# Mutations in a nanobody directed at a Lonepinella cupin

The target was a quercetin dioxygenase-like cupin family protein from Lonepinella.

Target sequence: MKKVLSLLAITTFALAHQAIAQESSPTTVKIETGTQAGKVLTEKGRVFVNQSGTVVHGFFKAGDKMKRHNHDGYELFFTVLKGKANIVLDDKETHPINAGEILYFNGKHFINADFPEETEVLISLIKE

Starting nanobody, numbered sequentially along the chain: EVQLVESGGGLVQAGGSLRLSCVASGITDSLFPMAWYRQPPGNERDWVATILGDRTSYADSVKGRFTVSRDNAKNTLYLQMNSLEPEDTATYYCWDMSDFIWGQGTLVTVSS

In silico complex, binder last:
Amino acid sequence: MKKVLSLLAITTFALAHQAIAQESSPTTVKIETGTQAGKVLTEKGRVFVNQSGTVVHGFFKAGDKMKRHNHDGYELFFTVLKGKANIVLDDKETHPINAGEILYFNGKHFINADFPEETEVLISLIKE
Amino acid sequence: EVQLVESGGGLVQAGGSLRLSCVASGITDSLFPMAWYRQPPGNERDWVATILGDRTSYADSVKGRFTVSRDNAKNTLYLQMNSLEPEDTATYYCWDMSDFIWGQGTLVTVSS
Repeated sequence: MKKVLSLLAITTFALAHQAIAQESSPTTVKIETGTQAGKVLTEKGRVFVNQSGTVVHGFFKAGDKMKRHNHDGYELFFTVLKGKANIVLDDKETHPINAGEILYFNGKHFINADFPEETEVLISLIKE
Repeated sequence: EVQLVESGGGLVQAGGSLRLSCVASGITDSLFPMAWYRQPPGNERDWVATILGDRTSYADSVKGRFTVSRDNAKNTLYLQMNSLEPEDTATYYCWDMSDFIWGQGTLVTVSS
């Protein structure tokens, strides 16, 4: 009985530990510069990630949509580099964002968007 | 160029559990912000969960029952679904925010 209880306790602790690790697994994406001090970034996607935040370089075709979601625990800076984004916060607050403009919002708020033309964005998510 | 492939769906009894996987292939050097959505029969796709860094968020309907996680070394997103209800019946999709890419979906059927 004591050995079975010890195995059950270990298994329970291991399962709880695995669940916590699954939900909070650390992610870091470093930019490789080789022998240079800097690098010009042209790649799409999550181009930088550390414990403080992430930078996303996004590309959308005309007619693309971003479905409703949020990023609770982050501050968001949604920058349009080229094109246009029609951003909606919390299903009601509409923000048309043109090239050269930045929309700030707290990540607790839900975002959806449409892109009426080919659009390039830089999305910065900074941990609160 | 990036492809997302969901797996792990199937038929399960109410109260049961399933773990869904989403593997990204054709990968660049960057990991993508990722989410799970679901589409119940005859309905729109609804947001389920988001994971970014060590932060997660969940739709109210799944909070406490579903857990999103990811393994960055395998470019794999997971959805652990516990205490499944018939209302959880849907096609589940993973989504990559940076490329606006959807997977093909995996069907989950929860029978009473």

All structures and changes in binding described here were predicted by computation, and none was measured.

## Valine for Leu52, aspartate for Tyr58 and asparagine for Ser98

The first nanobody mutant had valine in place of Leu52, aspartate in place of Tyr58 and asparagine in place of Ser98. It was predicted to bind much more weakly than the starting design, which remained the baseline.

Leu52, in CDR2, had rested against the target's Thr54, Tyr74 and Leu125, with a backbone hydrogen bond to Tyr74. Ser98, in CDR3, had touched target Gly45, while the binder's Tyr58 had no consistent partner. The mutant could not be placed reliably, and no single mutation could be blamed.

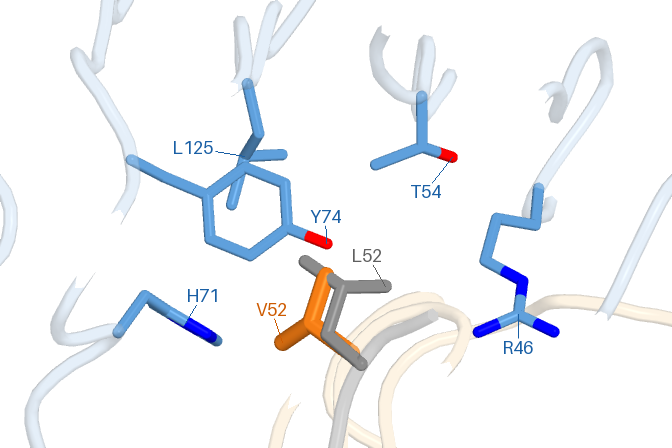
Valine (orange) in place of Leu52 (gray), overlaid on the earlier pose, with target Thr54, Tyr74 and Leu125 (blue). Throughout, dashed lines are the polar contacts of just the one model drawn; the discussion ignores those that don't recur across predictions.

## Proline for Leu52

With proline in place of Leu52, predicted affinity fell. The binder shifted, and proline lay against target His71 and Tyr74, without leucine's contacts to Thr54 and Leu125 or its hydrogen bond. Proline has a short reach and constrains the backbone, and either property may have cost the loop its fit.

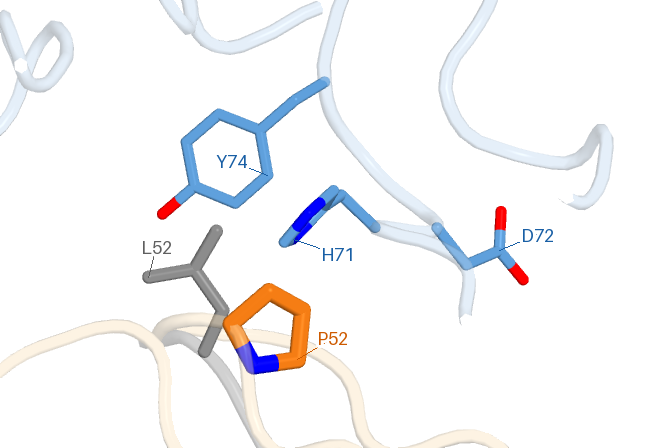
Proline in place of Leu52 near target His71 and Tyr74, with the old binder overlaid on the new pose.

## Leucine for Pro33

Leucine in place of Pro33, in CDR1, ranked worse than the baseline. Proline had grazed target Arg46, and leucine only grazed target His71. Elsewhere, binder Phe32 gained contacts with target Val49 and Thr54, and binder Met97 with target His69, while binder Ser98 left target Gly45. These exchanges did not readily explain the decline.

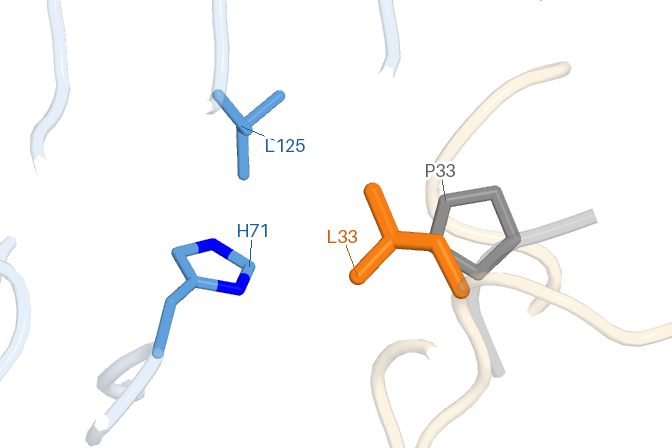
Leucine in place of Pro33 with target His71 and Leu125, the old binder overlaid on the new pose.

## Alanine for Ser57

Alanine in place of Ser57 was predicted to be very harmful. This CDR2 serine had formed a hydrogen bond with Asn70 in a target loop, and the mutant had no dependable binding orientation. Since alanine differs from serine only in lacking the hydroxyl, that small polar contact probably helped to anchor the binder.

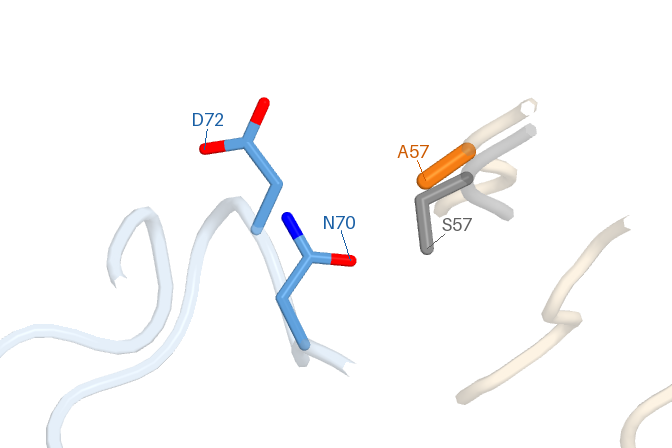
Alanine in place of Ser57, with target Asn70 and Asp72.

## Glutamate for Phe32

Predicted affinity rose with glutamate in place of Phe32, and this mutant became the baseline. The CDR1 residue kept its backbone hydrogen bond to target Arg46 and added contact with target Val49, while binder Phe100 gained contact with target Val56. A flexible acidic chain may have suited the surroundings of the arginine better than a bulky ring, although the glutamate formed no salt bridge.

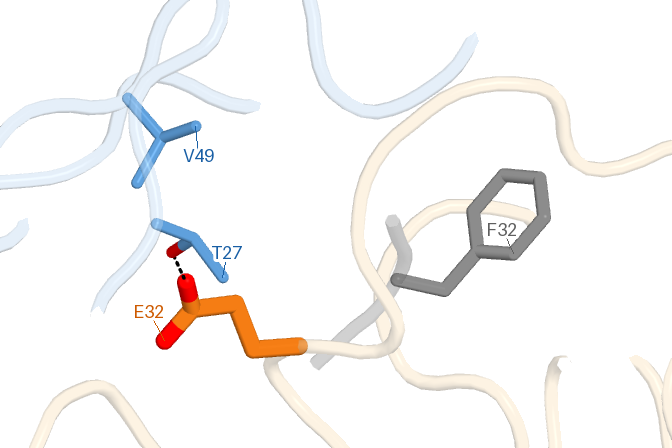
Glutamate in place of Phe32 near target Thr27 and Val49, with the old binder overlaid on the new pose.

## Tyrosine for Thr50 and glutamates for Ser98 and Asp99

A mutant with tyrosine in place of Thr50 and glutamate in place of both Ser98 and Asp99 ranked far worse than the new baseline. Thr50 had hydrogen-bonded to the backbone of target Asn70. In CDR3, Ser98 had lain against target Gly45 and Arg46, and Asp99 had brushed target Lys44 and Gly45. All three side chains grew, so crowding was plausible, but no trustworthy complex emerged to show it.

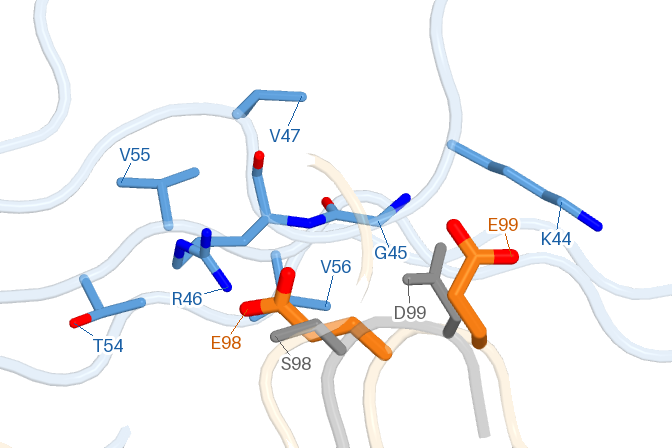
Glutamates in place of Ser98 and Asp99, overlaid on the earlier pose, with target Lys44, Gly45 and Arg46.

## Tyrosine for Ser98

Predicted affinity decreased sharply with tyrosine in place of Ser98. The ring met target Val56, giving up serine's contacts with target Gly45 and Arg46. Binder Asp99 gained a salt bridge to that arginine, but the binder's Arg45, Trp95 and Phe100 lost their packing against target Lys67, His69 and Val56, respectively. The large side chain seemed to find room at its neighbours' expense.

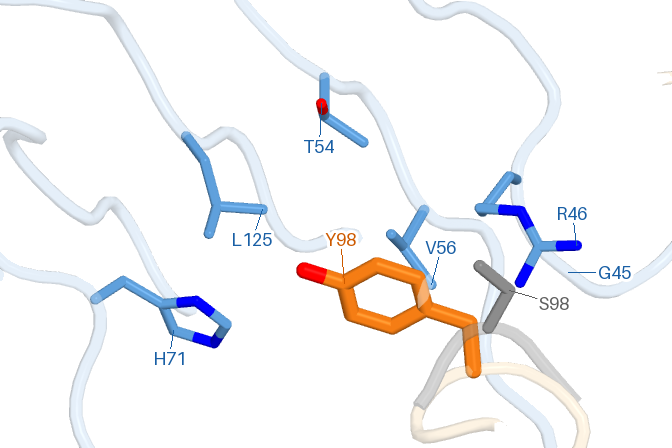
Tyrosine in place of Ser98, with target Gly45, Arg46 and Val56.

## Asparagine for Gly53, lysine for Ser57 and tyrosine for Phe100

Together, asparagine in place of the binder's Gly53, lysine in place of Ser57 and tyrosine in place of Phe100 were predicted to be very harmful. The glycine had only skimmed target Tyr74, the serine had bonded to target Asn70, and the phenylalanine had occupied a nonpolar patch of target Val56, Phe60 and Met66. The mutant's placement was uncertain. Losing the serine may have been enough, given the alanine result, but the mutations were not separated.

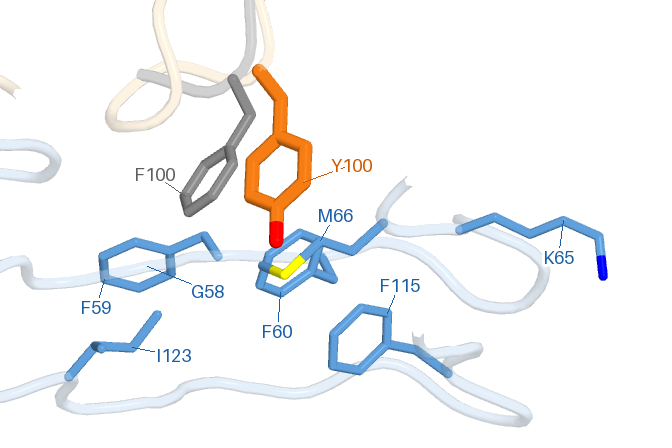
Tyrosine in place of Phe100, overlaid on the earlier pose, with target Phe60, Met66 and Ile123.

## Glycine for Asp29, asparagine for Asp54 and tryptophan for Phe100

With glycine in place of Asp29, asparagine in place of Asp54 and tryptophan in place of Phe100, the nanobody was predicted to bind more weakly. Glycine lost both a salt bridge to target Arg46 and contact with target Val29. Asparagine reduced a salt bridge with target Lys127 to a hydrogen bond. Tryptophan still met the target's Phe60 and Met66 but traded Val56 for Lys65. The lost charge pairs offered a likely explanation, though the larger ring could also have contributed.

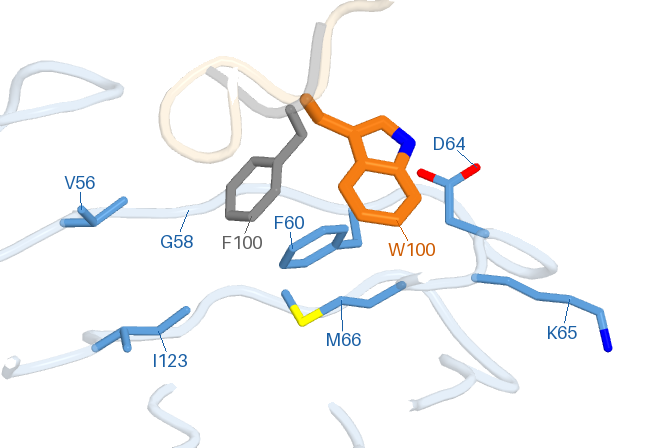
Tryptophan in place of Phe100, with target Val56, Phe60, Lys65 and Met66.

## Tyrosine for Glu32

Tyrosine in place of Glu32 ranked worse than the baseline. It leaned on target Arg46 but lacked glutamate's backbone hydrogen bond to that residue and its contact with target Val49. Both phenylalanine and tyrosine had now trailed glutamate, suggesting that an aromatic ring fitted this position poorly.

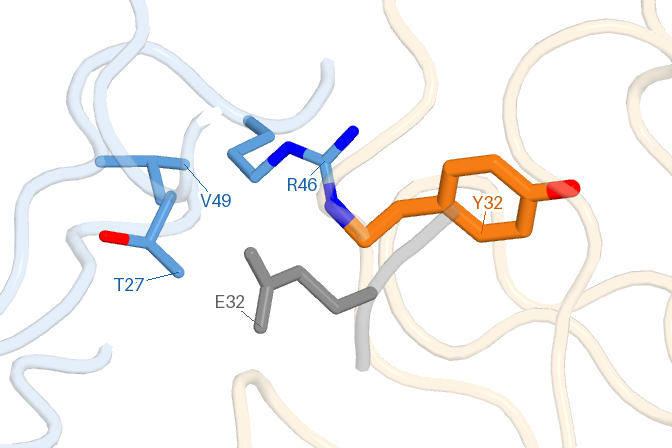
Tyrosine in place of Glu32, with target Thr27, Arg46 and Val49.

## Serine for Asp29, arginine for Pro33 and leucine for Phe100

Serine in place of Asp29, arginine in place of Pro33 and leucine in place of Phe100 made predicted affinity fall steeply. No convincing bound arrangement was found. The mutations removed the acid paired with target Arg46, added a positive charge where proline had lightly touched target Thr54, Val56 and His71, and shrank the group on the nonpolar patch. Any of these could have mattered.

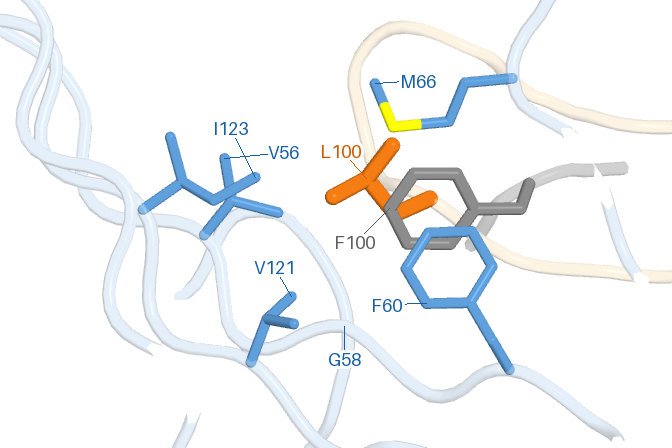
Leucine in place of Phe100, with target Val56, Phe60 and Met66.

## Glutamate for Ser98

Glutamate in place of Ser98, now on its own, was predicted to be very harmful. Serine had fitted against target Gly45 and Arg46, whereas the mutant could not be positioned with confidence. An acid might seem a natural partner for the arginine, but this result and the tyrosine result together suggested that the site had room only for a small side chain.

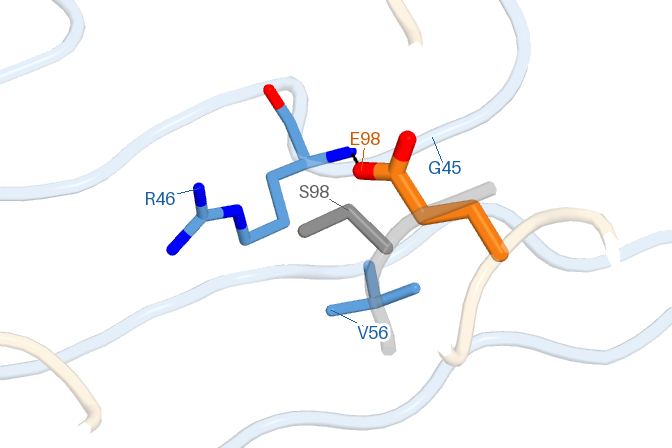
Glutamate in place of Ser98, with target Gly45, Arg46 and Val56.

## Aspartate for Thr28, tyrosine for Glu32 and alanine for Gly53

The nanobody with aspartate in place of Thr28, tyrosine in place of Glu32 and alanine in place of Gly53 ranked far worse. Aspartate just reached target Arg46 from a previously unengaged position, and alanine, like glycine, hardly met target Tyr74. Tyrosine lay against target Arg46 and bonded to its backbone, while binder Ser30 lost its own backbone hydrogen bond to that residue. Tyrosine had been unfavorable alone, but the contacts did not clearly account for the larger drop.

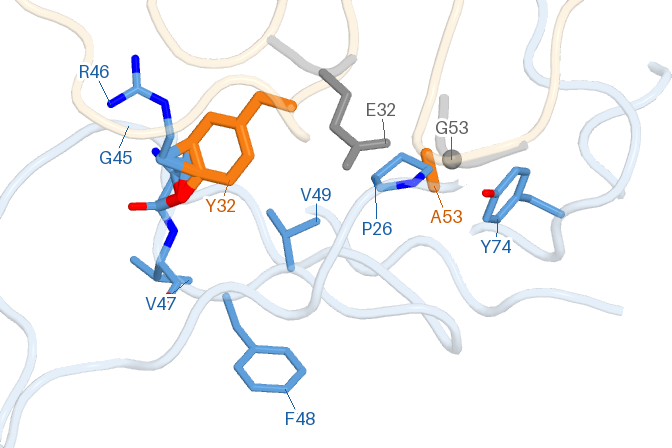
Tyrosine in place of Glu32 and alanine in place of binder Gly53, with target Arg46, Val49 and Tyr74.

## Leucine for Gly53

With leucine in place of its Gly53, the nanobody was predicted to bind more tightly, and the mutation joined Glu32 in the baseline. Where glycine had made only glancing contact with target Tyr74, leucine reached the target's Asn50, Gln51 and Gly53, around a turn between two strands. The gain probably came from covering surface that CDR2 had left unused.

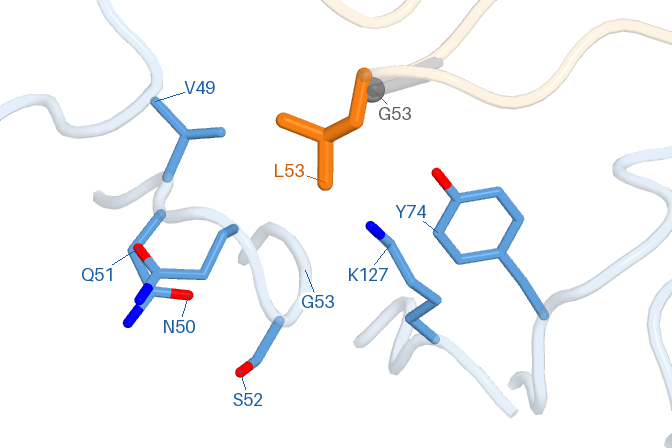
Leucine in place of binder Gly53, with the target's Asn50, Gln51, Gly53 and Tyr74.

## Leucine for Ser30, glycine for Glu32 and tyrosine for Asp99

With leucine in place of Ser30, glycine in place of Glu32 and tyrosine in place of Asp99, predicted affinity increased. All three mutations were carried into the baseline.

Both CDR1 positions gave up backbone hydrogen bonds to target Arg46, and Leu30 found no regular partner. However, binder Leu31 gained contacts with target Val29 and Val49, and binder Pro33 moved from target His71 to Val56. In CDR3, tyrosine settled against target Lys44 and Gly45, which aspartate had scarcely reached. The added packing may have outweighed the lost bonds, perhaps helped by glycine's flexibility, but no one mutation could be credited.

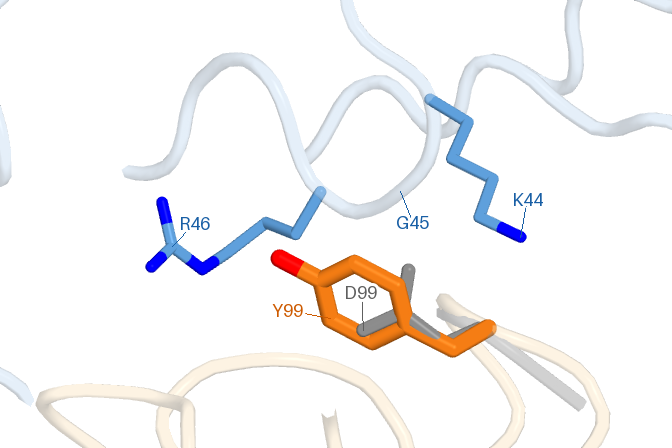
Tyrosine in place of Asp99, with target Lys44, Gly45 and Arg46.

## Valine for Leu53

Valine in place of Leu53 gave a mutant predicted to bind far more weakly. In the baseline, leucine had spanned the target's Pro26, Val49, Asn50, Gln51, Gly53, Tyr74 and Lys127, whereas valine made only faint contacts. Although its neighbours picked up some new interactions, binder Leu52 lost its packing against target Thr54 and its backbone hydrogen bond to target Tyr74. Nonpolar character was apparently insufficient without leucine's extra length.

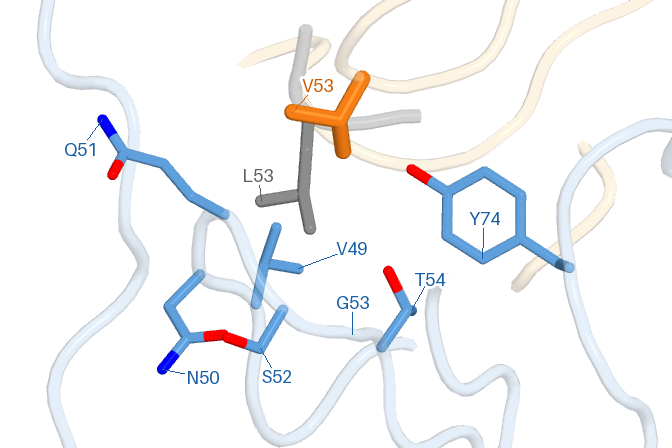
Valine in place of Leu53, with target Val49, Asn50, Thr54 and Tyr74.

## Arginine for Thr50

Arginine in place of Thr50 ranked far worse than the baseline. Threonine's hydrogen bond to the backbone of target Asn70 gave way to one with the backbone of target Asp72, along with packing against His71 and Asp72. Meanwhile, the binder's framework Tyr37 lost its bond to the backbone of target Lys67, and framework Trp47 left target His69. The long side chain probably disturbed the framework's fit along this target loop.

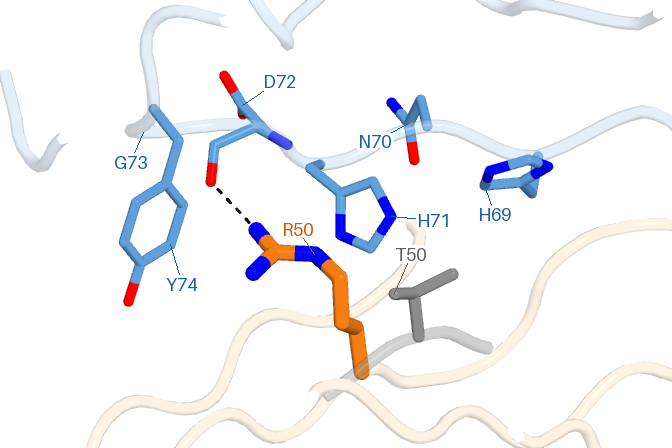
Arginine in place of Thr50, with target His69, Asn70, His71 and Asp72.

## The resulting design

The best design had leucine in place of Ser30, glycine in place of Phe32, leucine in place of Gly53 and tyrosine in place of Asp99. It ranked far better than the starting nanobody, and its interface was predicted with confidence.

Final sequence: EVQLVESGGGLVQAGGSLRLSCVASGITDLLGPMAWYRQPPGNERDWVATILLDRTSYADSVKGRFTVSRDNAKNTLYLQMNSLEPEDTATYYCWDMSYFIWGQGTLVTVSS

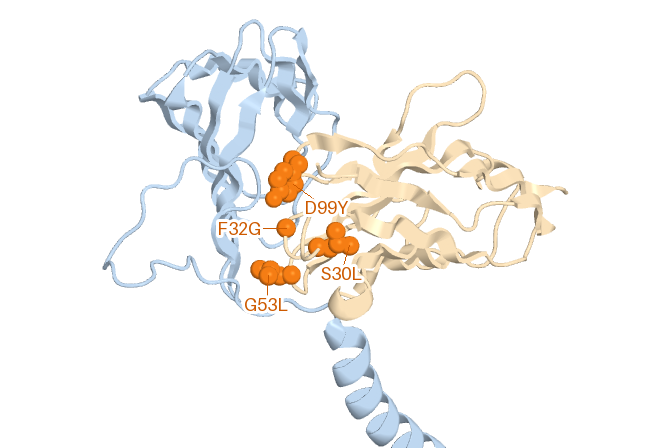
The whole final complex, with the target pale blue, the binder pale orange and the side chains that differ from the start as orange spheres.

## What the predictions favored against this target

The predictions favored nonpolar side chains of sufficient reach at the main packing sites. Binder Leu52 covered target Thr54, Tyr74 and Leu125, and binder Leu53 extended to the turn around target Gln51. Proline at 52 and valine at 53 were poor substitutes. Binder Phe100 occupied the patch of target Val56, Phe60 and Met66, although its replacements were tested only alongside other mutations.

Along the target loop from Lys67 to His71, the preferred binder combined small hydroxyl residues, Thr50 and Ser57, with packing from Tyr37, Arg45, Trp47, Trp95, Met97 and Trp102, a group that was never varied. Its Asp29 and Asp54 supplied acidic partners for target Arg46 and Lys127. Near target Gly45, a small serine was favored at binder position 98, while tyrosine was accommodated next door at 99.

The binder changes to avoid, on these predictions, were an aromatic ring at 32, leucine at 33, a long side chain such as arginine at 50, loss of the hydroxyl at 57, and tyrosine or glutamate at 98. Added bulk tended to be favored where it reached unused target surface, and disfavored where it displaced the framework from its contacts.